# Designing a minibinder against ribosomal protein uS9

The target was uS9, a protein of the small subunit of the bacterial ribosome.

Target sequence: MLELGAQETKIIHEVGSRKTARVKVWLRYPGEGKIIVNDKPMEEYFGGRTFFHVIARKPLELTGMKDQVDIIADAIGGGVSAQAQALAHGISKALTVLNPDLRSILKKEGLLKRDPREKERKKYGLKRARRAPQYSKR

The starting design was a helical minibinder of 77 residues: QEEEDRRREAYFEGFLRGAEARRPRMSAESRELLRDFRLVMRPLEVWELSPENKQYLFDRLAPLVRRLERAARREAQ

Modelled complex:
């Protein structure tokens, strides 16, 4: 866990995407489990469609962080379903920055997808991590 | 102390409004700096933050102001 001097609060920004939907995510740790989407509580933004609430909360549920972080999300583009998926993607990326040990469970569930930009891929150095195919095609 | 933090917040908010008004005439570099500025401002607009958390965000905003001002002077020439 990264320290911010005496307060130990961390604020992380990531962007999630799905189709044409993009969601800018800010994660605050520690938090109270509040999620604000486009200046509204998440439940109000997605309305009575609880399926979208489940999608958006999945990374938090899988990692046990549901009541320990606060989320701000600014969603643009795409439909509501794509936005919920983009929100889940952005939250998953932010959780991985908060605690790298969470990456494996989030990746296993398909909640961390590759950034499509090739230059950012070079910056991350992911090519070396994927050298395993020498002995197997998987 | 809280009054000083409120003054700093108002300063940065005013700076953002001025930059947004100039956005259509900005270079790509300046628009990217403005995007970064908006990203840092967002928690200040939404969350109740401790003085330490506000200071953390102010420390990220101040260099962006300087870079945007420098870019604006270059672009005016």
């Amino acid at each position: 866990m990264l320290e911010l001097g005496a307060q130990e609060t961390k604020i992380i920004h990531e962007v999630g995407s799905r189709k044409t939907a993009r969601v800018k995510v800010w994660l605050r740790y520690p938090g109270e489990g509040k999620i604000i989407v486009n200046d509204k509580p998440m439940e109000e933004y997605f309305g009575g469609r609880t399926f979208f609430h489940v999608i958006a909360r999945k990374p938090l549920e899988l990692t046990g962080m549901k009541d320990q972080v606060d989320i701000i999300a600014d969603a643009i583009g795409g439909g509501v379903s794509a936005q919920a998926q983009a929100l889940a993607h952005g939250i998953s990326k932010a959780l991985t920055v908060l605690n790298p040990d969470l990456r494996s469970i989030l990746k296993k569930e398909g909640l961390l997808k590759r950034d499509p930009r090739e230059k950012e891929r070079k910056k991350y150095g992911l090519k070396r991590a994927r050298r395993a195919p020498q002995y197997s095609k998987r | 102390q809280e009054e000083e933090d409120r003054r700093r917040e108002a300063y940065f908010e005013g700076f953002l409004r001025g930059a947004e008004a100039r956005r259509p005439r900005m270079s790509a570099e300046s628009r990217e700096l403005l995007r970064d500025f908006r990203l840092v401002m967002r928690p200040l607009e939404v969350w109740e933050l401790s003085p330490e958390n506000k200071q953390y965000l102010f420390d990220r905003l101040a260099p962006l102001v300087r870079r945007l001002e420098r870019a604006a002077r270059r672009e005016a020439q």

The site lay mainly on the target's strands, taking in Ile11, His13, Lys24, Trp26 to Arg28 and Asp70 to Ile76, with Thr9 and Asp39 in loops. All structures and binding outcomes here were computed rather than measured. The starting design was the first lead, and each round made replacements in the current lead.

## Round 1: V46A+L57Q

V46A+L57Q made the design a far poorer predicted binder of uS9. Val46, in the binder's second helix, had packed against target Ile72, and Leu57, in the third, against target Ile11. The variant could not be placed reliably. Shrinking one nonpolar side chain and making the other polar may have loosened both contacts.

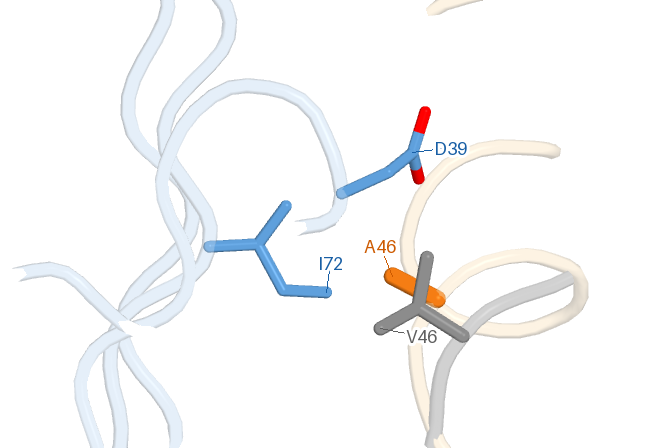
V46A near target Asp39 and Ile72, overlaid on the earlier pose, with the old side chain gray, the new one orange and target residues blue. Here and below, any dashes link polar atoms that lie close in one sampled model; only those that persist from model to model count as bonds in the text.

## Round 2: R42M+E52M

Relative to the current lead, R42M+E52M greatly weakened the predicted association. Binder Arg42, in the second helix, had rested on target Trp26 and formed salt bridges with Asp39 and Asp74, while Glu52, in the third, had no lasting contact. No dependable pose emerged. Methionine cannot pair with those carboxylates, which made the lost charge the likelier cause.

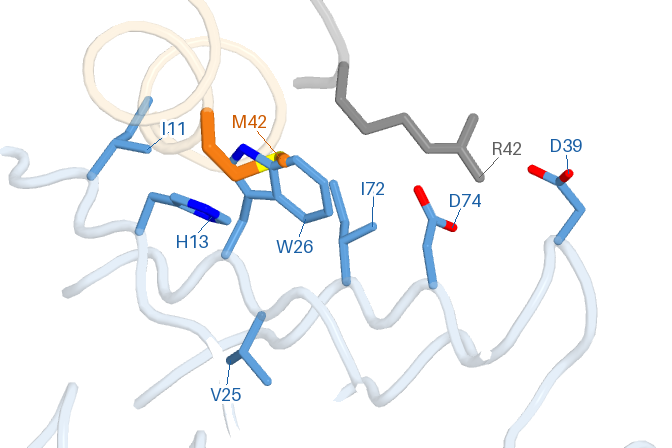
R42M overlaid on the earlier pose, near target Trp26, Asp39 and Asp74.

## Round 3: P43R+E52K+Y56I

The P43R+E52K+Y56I form performed far worse than the current lead in prediction. Of the three binder residues, only Pro43 in the second helix had held a steady contact, against target Trp26. A long, charged arginine may have fitted poorly there, but the variant's placement was too uncertain to tell.

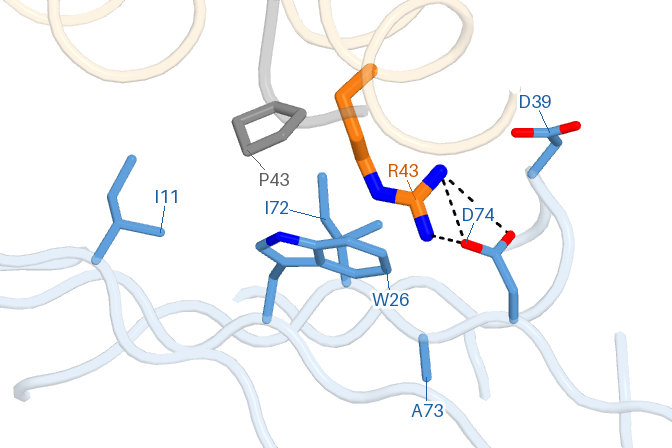
P43R with target Ile11, Trp26 and Ile72.

## Round 4: L39K+V46M

L39K+V46M shifted predicted binding sharply for the worse. Binder Leu39, in the second helix, had packed on target His13 and Trp26 and shared a backbone hydrogen bond with Trp26, while Val46 had met Ile72. The model found no convincing pose. Either a charge beside the aromatic rings or a longer side chain against Ile72 could have been responsible.

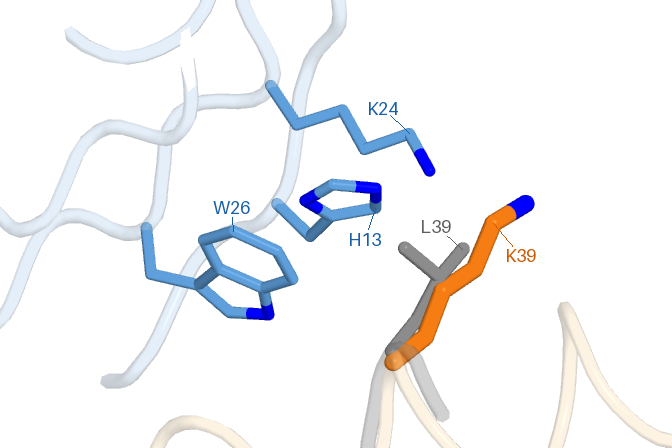
L39K with target His13, Lys24 and Trp26.

## Round 5: P43Q+L49W+E52T

The P43Q+L49W+E52T variant was predicted to bind much more weakly than the current lead. Binder Pro43 had lain on target Trp26, and Leu49, in the loop after the second helix, had only grazed Ile11 and Arg28. The binding mode became uncertain. A polar residue at 43 again accompanied a loss, though the bulky tryptophan could also have interfered. The starting design remained the lead.

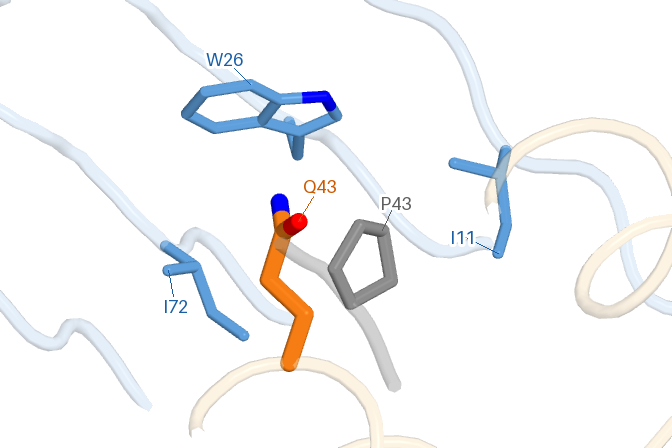
P43Q with target Ile11, Trp26 and Ile72.

## Round 6: N53Q+E75D

The expected effect of N53Q+E75D on affinity was beneficial. Both positions lay in the binder's third helix. Asn53 had packed on target Thr9, and Gln53 kept that contact while adding a hydrogen bond to Arg28, plausibly through its longer reach. The pose shifted, bringing binder Tyr56 onto target Ile11. Position 75 stayed out of steady contact, so glutamine was the more probable contributor, although it was not tested alone. Both replacements were carried forward.

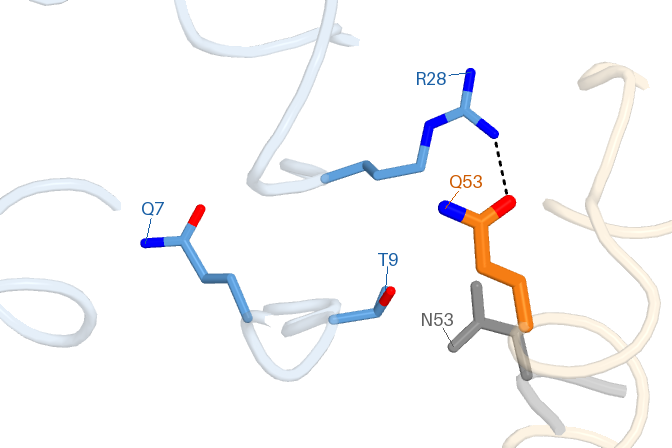
N53Q with target Gln7, Thr9 and Arg28.

## Round 7: R42E+W47Y

R42E+W47Y made the new lead a much poorer binder in the model. Binder Trp47, in the loop, had spanned target Ile11, Trp26, Leu27, Arg28, Asp70, Ile71 and Ile72. No trustworthy pose remained. Tyrosine offers a smaller ring for that patch, and glutamate at 42 would be expected to repel target Asp39 and Asp74.

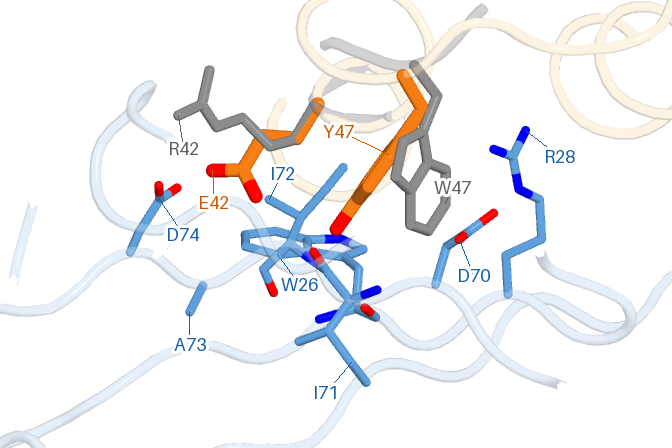
R42E+W47Y overlaid on the earlier pose, near target Trp26, Ile72 and Asp74.

## Round 8: W47F+E48P+Q53S

W47F+E48P+Q53S severely weakened the computed association. Along with the broad packing of Trp47, the current lead had two hydrogen bonds to target Arg28, a backbone one at binder Glu48 and one from Gln53. Proline lacks a backbone NH and serine is short, so both bonds may have gone as the ring shrank. The variant had no reliable placement in which to check this.

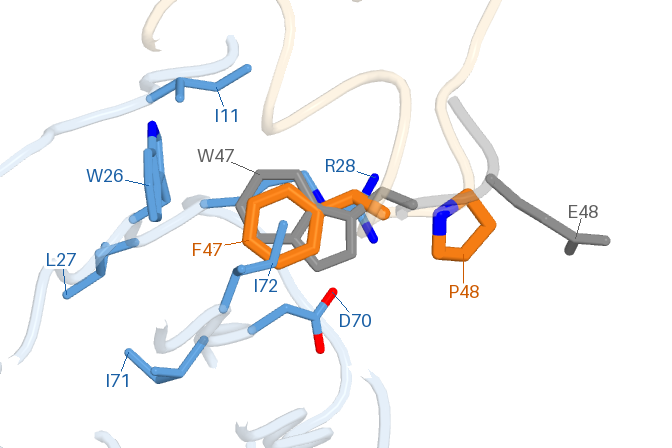
W47F+E48P overlaid on the earlier pose, near target Trp26, Arg28 and Ile72.

## Round 9: R42F+P43A

The R42F+P43A form was predicted to perform far below the current lead. The binder took up a different pose. Phe42 left the old partners Trp26 and Asp39 and packed on target Val15, Arg22, Val23, Lys24, Asp74 and Ile76, while Ala43 just brushed Ile76. This new packing apparently could not make up for the original arrangement and its salt bridges.

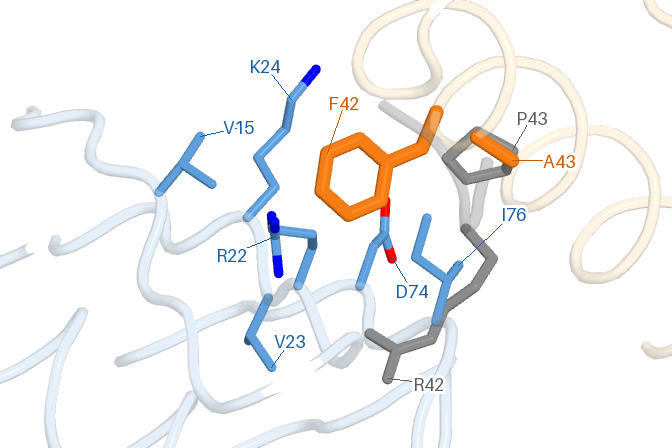
R42F+P43A near target Val15, Lys24 and Ile76, with the old binder overlaid on the new pose.

## Round 10: V46I+E48Q

V46I+E48Q left predicted binding about where it was. Binder Val46 had touched target Ile36 and Ile72, whereas Ile46 kept only Ile72. Gln48 lost the backbone hydrogen bond to target Arg28. As the pose shifted, binder Arg35 gained contacts with target Asp74, Ala75 and Ile76, while binder Leu39 left His13 and Arg42 left Trp26 and Asp74. Gains and losses seemed to cancel, and the lead was unchanged.

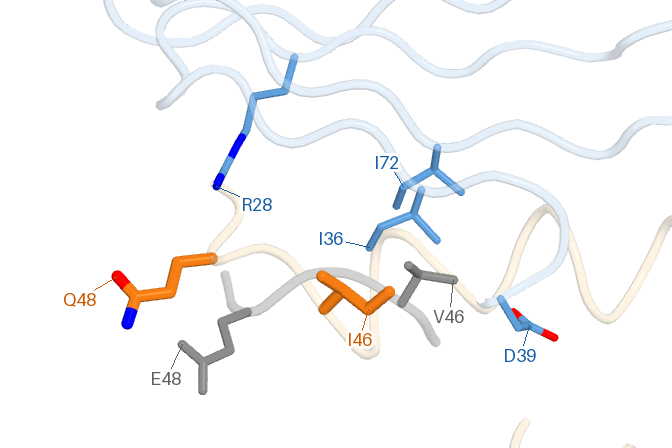
V46I+E48Q with target Arg28, Ile36 and Ile72.

## Round 11: R42F+P43V

The R42F+P43V variant bound far more weakly than the current lead, according to the prediction. Phe42 again gave up its predecessor's salt bridges and settled among target Val15, Arg22 to Lys24, Asp74 and Ile76. Val43 packed on Ile76, away from Trp26. The recurrence suggested that phenylalanine drove the relocation.

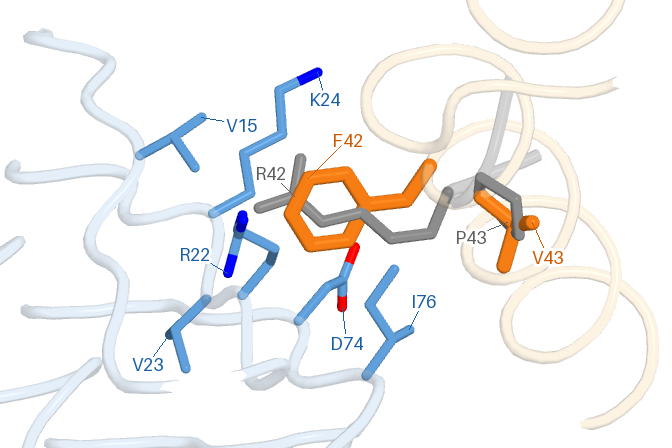
R42F+P43V near target Val15, Lys24 and Ile76, with the old binder overlaid on the new pose.

## Round 12: W47M+E48P+Q53N

The predicted effect of W47M+E48P+Q53N was strongly detrimental. Flexible methionine replaced the binder's flat indole against target Trp26 and Ile72, and both residues that had hydrogen bonded to target Arg28 changed. The complex could not be modelled with confidence. Asn53 had been compatible with the starting pose, so suspicion fell more on the loop.

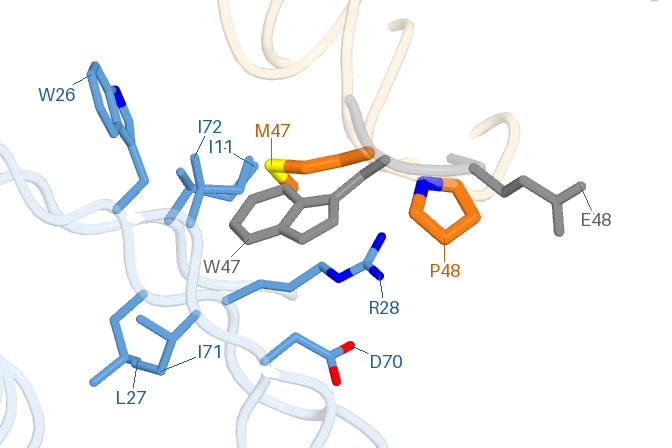
W47M+E48P overlaid on the earlier pose, near target Trp26, Arg28 and Ile72.

## Round 13: W47Y+Q53S

W47Y+Q53S produced a far poorer predicted binder than the current lead. No credible pose was found, even with binder Arg42 and Glu48 intact. This strengthened the inference that the patch around target Trp26 and Ile72 needed the full indole, although serine may also have lost the contacts of Gln53 with target Thr9 and Arg28.

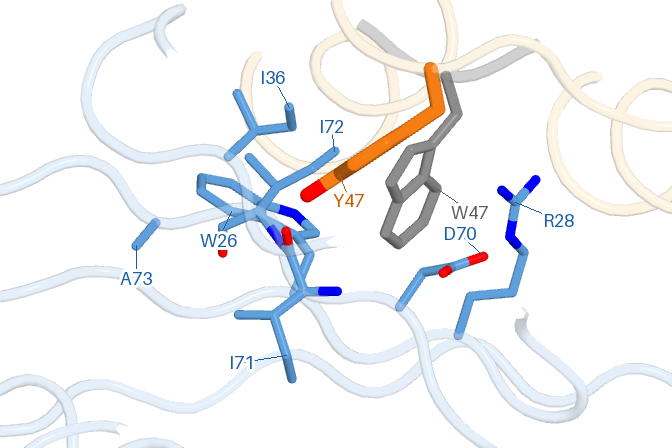
W47Y overlaid on the earlier pose, near target Trp26, Arg28 and Ile72.

## Round 14: R42K+P43V

R42K+P43V strengthened the modelled association. Binder Lys42 kept the salt bridge to target Asp39 but not the contacts with Trp26 and Asp74. Val43 packed on both Trp26 and Ile72, where proline had reached only Trp26. In the shifted pose, binder Arg35 met target Ile76, binder Asp36 paired with Lys24, and binder Leu39 met Asp74. Leu39 lost His13, and the backbone hydrogen bonds at binder positions 39 and 48 disappeared.

This variant differed from that of round 11 only at position 42, so lysine was clearly preferred to phenylalanine, probably for its charge. Both replacements entered the lead.

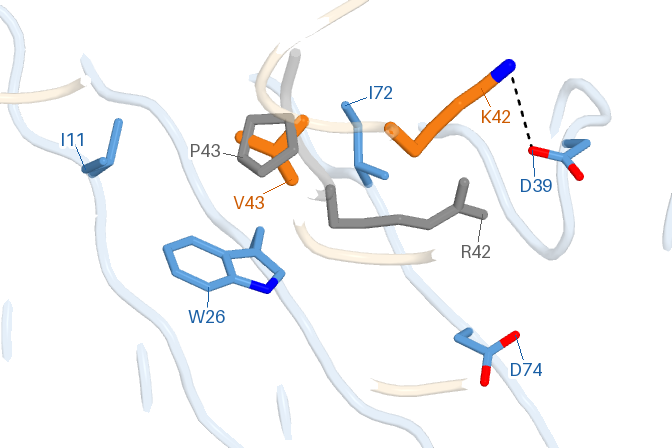
R42K+P43V with target Trp26, Asp39, Ile72 and Asp74.

## Round 15: G14R+V40D+E48P

The G14R+V40D+E48P form outperformed the current lead in prediction. In the binder's second helix, Val40 had scarcely reached target Trp26, whereas Asp40 packed on it and formed a hydrogen bond, presumably with the indole NH. Pro48 turned a marginal contact with target Arg28 into packing. Glu48 had already lost its backbone hydrogen bond, so proline may have cost little here. Position 14, in the first helix, made no steady contact before or after.

Binder Leu39 also gained target Ile72 and Ala73, and Leu49 gained Ile11 as Leu57 left it. All three replacements were kept, with their individual shares unresolved.

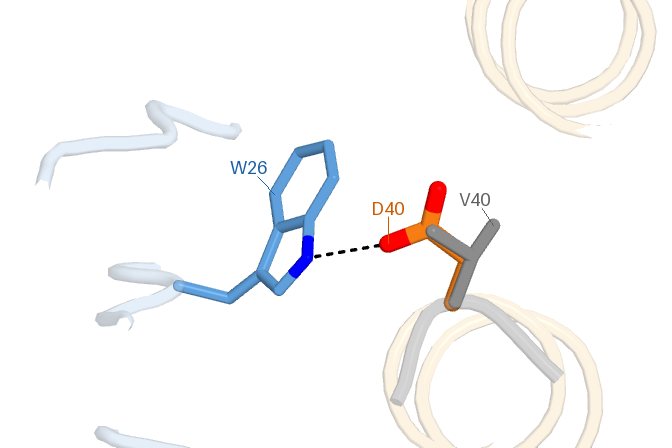
V40D with target Trp26.

## Round 16: W47F+P48E+Y56F

W47F+P48E+Y56F shifted predicted binding unfavorably. Binder Phe47 retained most of the tryptophan's contacts but lost target Ile11. Glu48 traded packing on target Arg28 for a backbone hydrogen bond, and Phe56 rested on Trp26 as tyrosine had. Binder Lys42 and Val46 gained some packing, but Asp36 stopped packing on target Lys24 and Leu39 withdrew from Ile72 and Ala73. Thinner coverage of the strands may explain the decline, and the lead was retained.

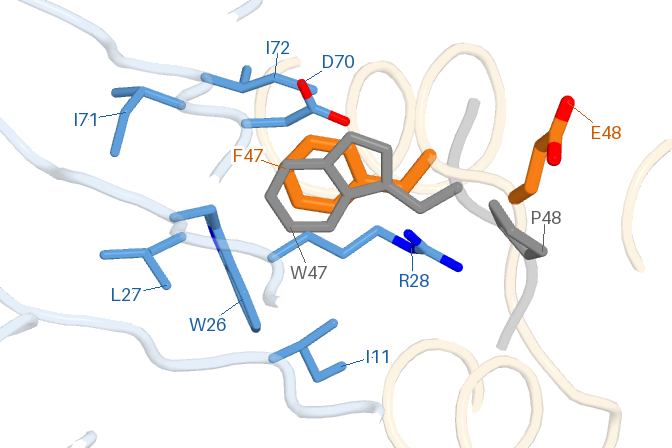
W47F+P48E with target Ile11, Trp26, Arg28 and Ile72.

## The resulting design

The best design came from round 15 and carried G14R+V40D+R42K+P43V+E48P+N53Q+E75D. It had a confidently modelled interface and was predicted to bind far better than the start.

Final sequence: QEEEDRRREAYFERFLRGAEARRPRMSAESRELLRDFRLDMKVLEVWPLSPEQKQYLFDRLAPLVRRLERAARRDAQ

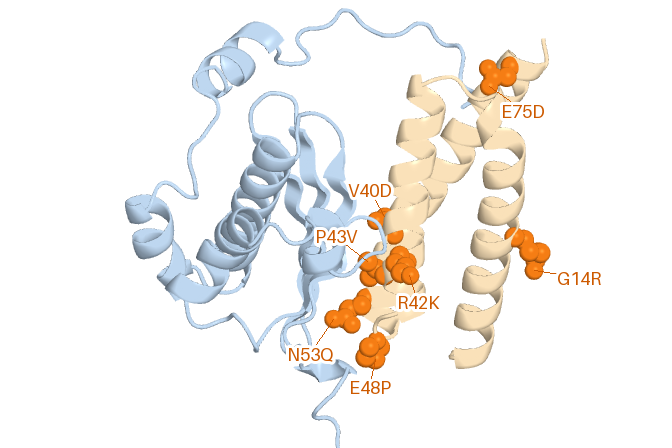
The final complex, with the target pale blue, the binder pale orange and side chains that differ from the start as orange spheres.

## What uS9 wants from a binder

The predictions favored nonpolar cover over target Ile11, Trp26 and Ile72. Binder Trp47 spanned this patch, supported by Leu39, Val43, Val46, Leu49, Tyr56 and Leu57. Position 43 suited a compact nonpolar side chain, and 46 a branched one, valine or isoleucine.

Around that core, they favored complementary polar groups. Positive charges at binder positions 38 and 42 paired with target Asp39, binder Arg35 with Asp74, and binder Asp36 with Lys24. Binder Asp40 hydrogen bonded to target Trp26 and Gln53 to Thr9, while Pro48 lay against Arg28.

The modelled results argued against smaller residues at binder position 47, neutral or acidic ones at 42, and long polar ones at 39 or 43. Since replacements always came in groups, these preferences remain inferences, best supported at positions 42 and 47.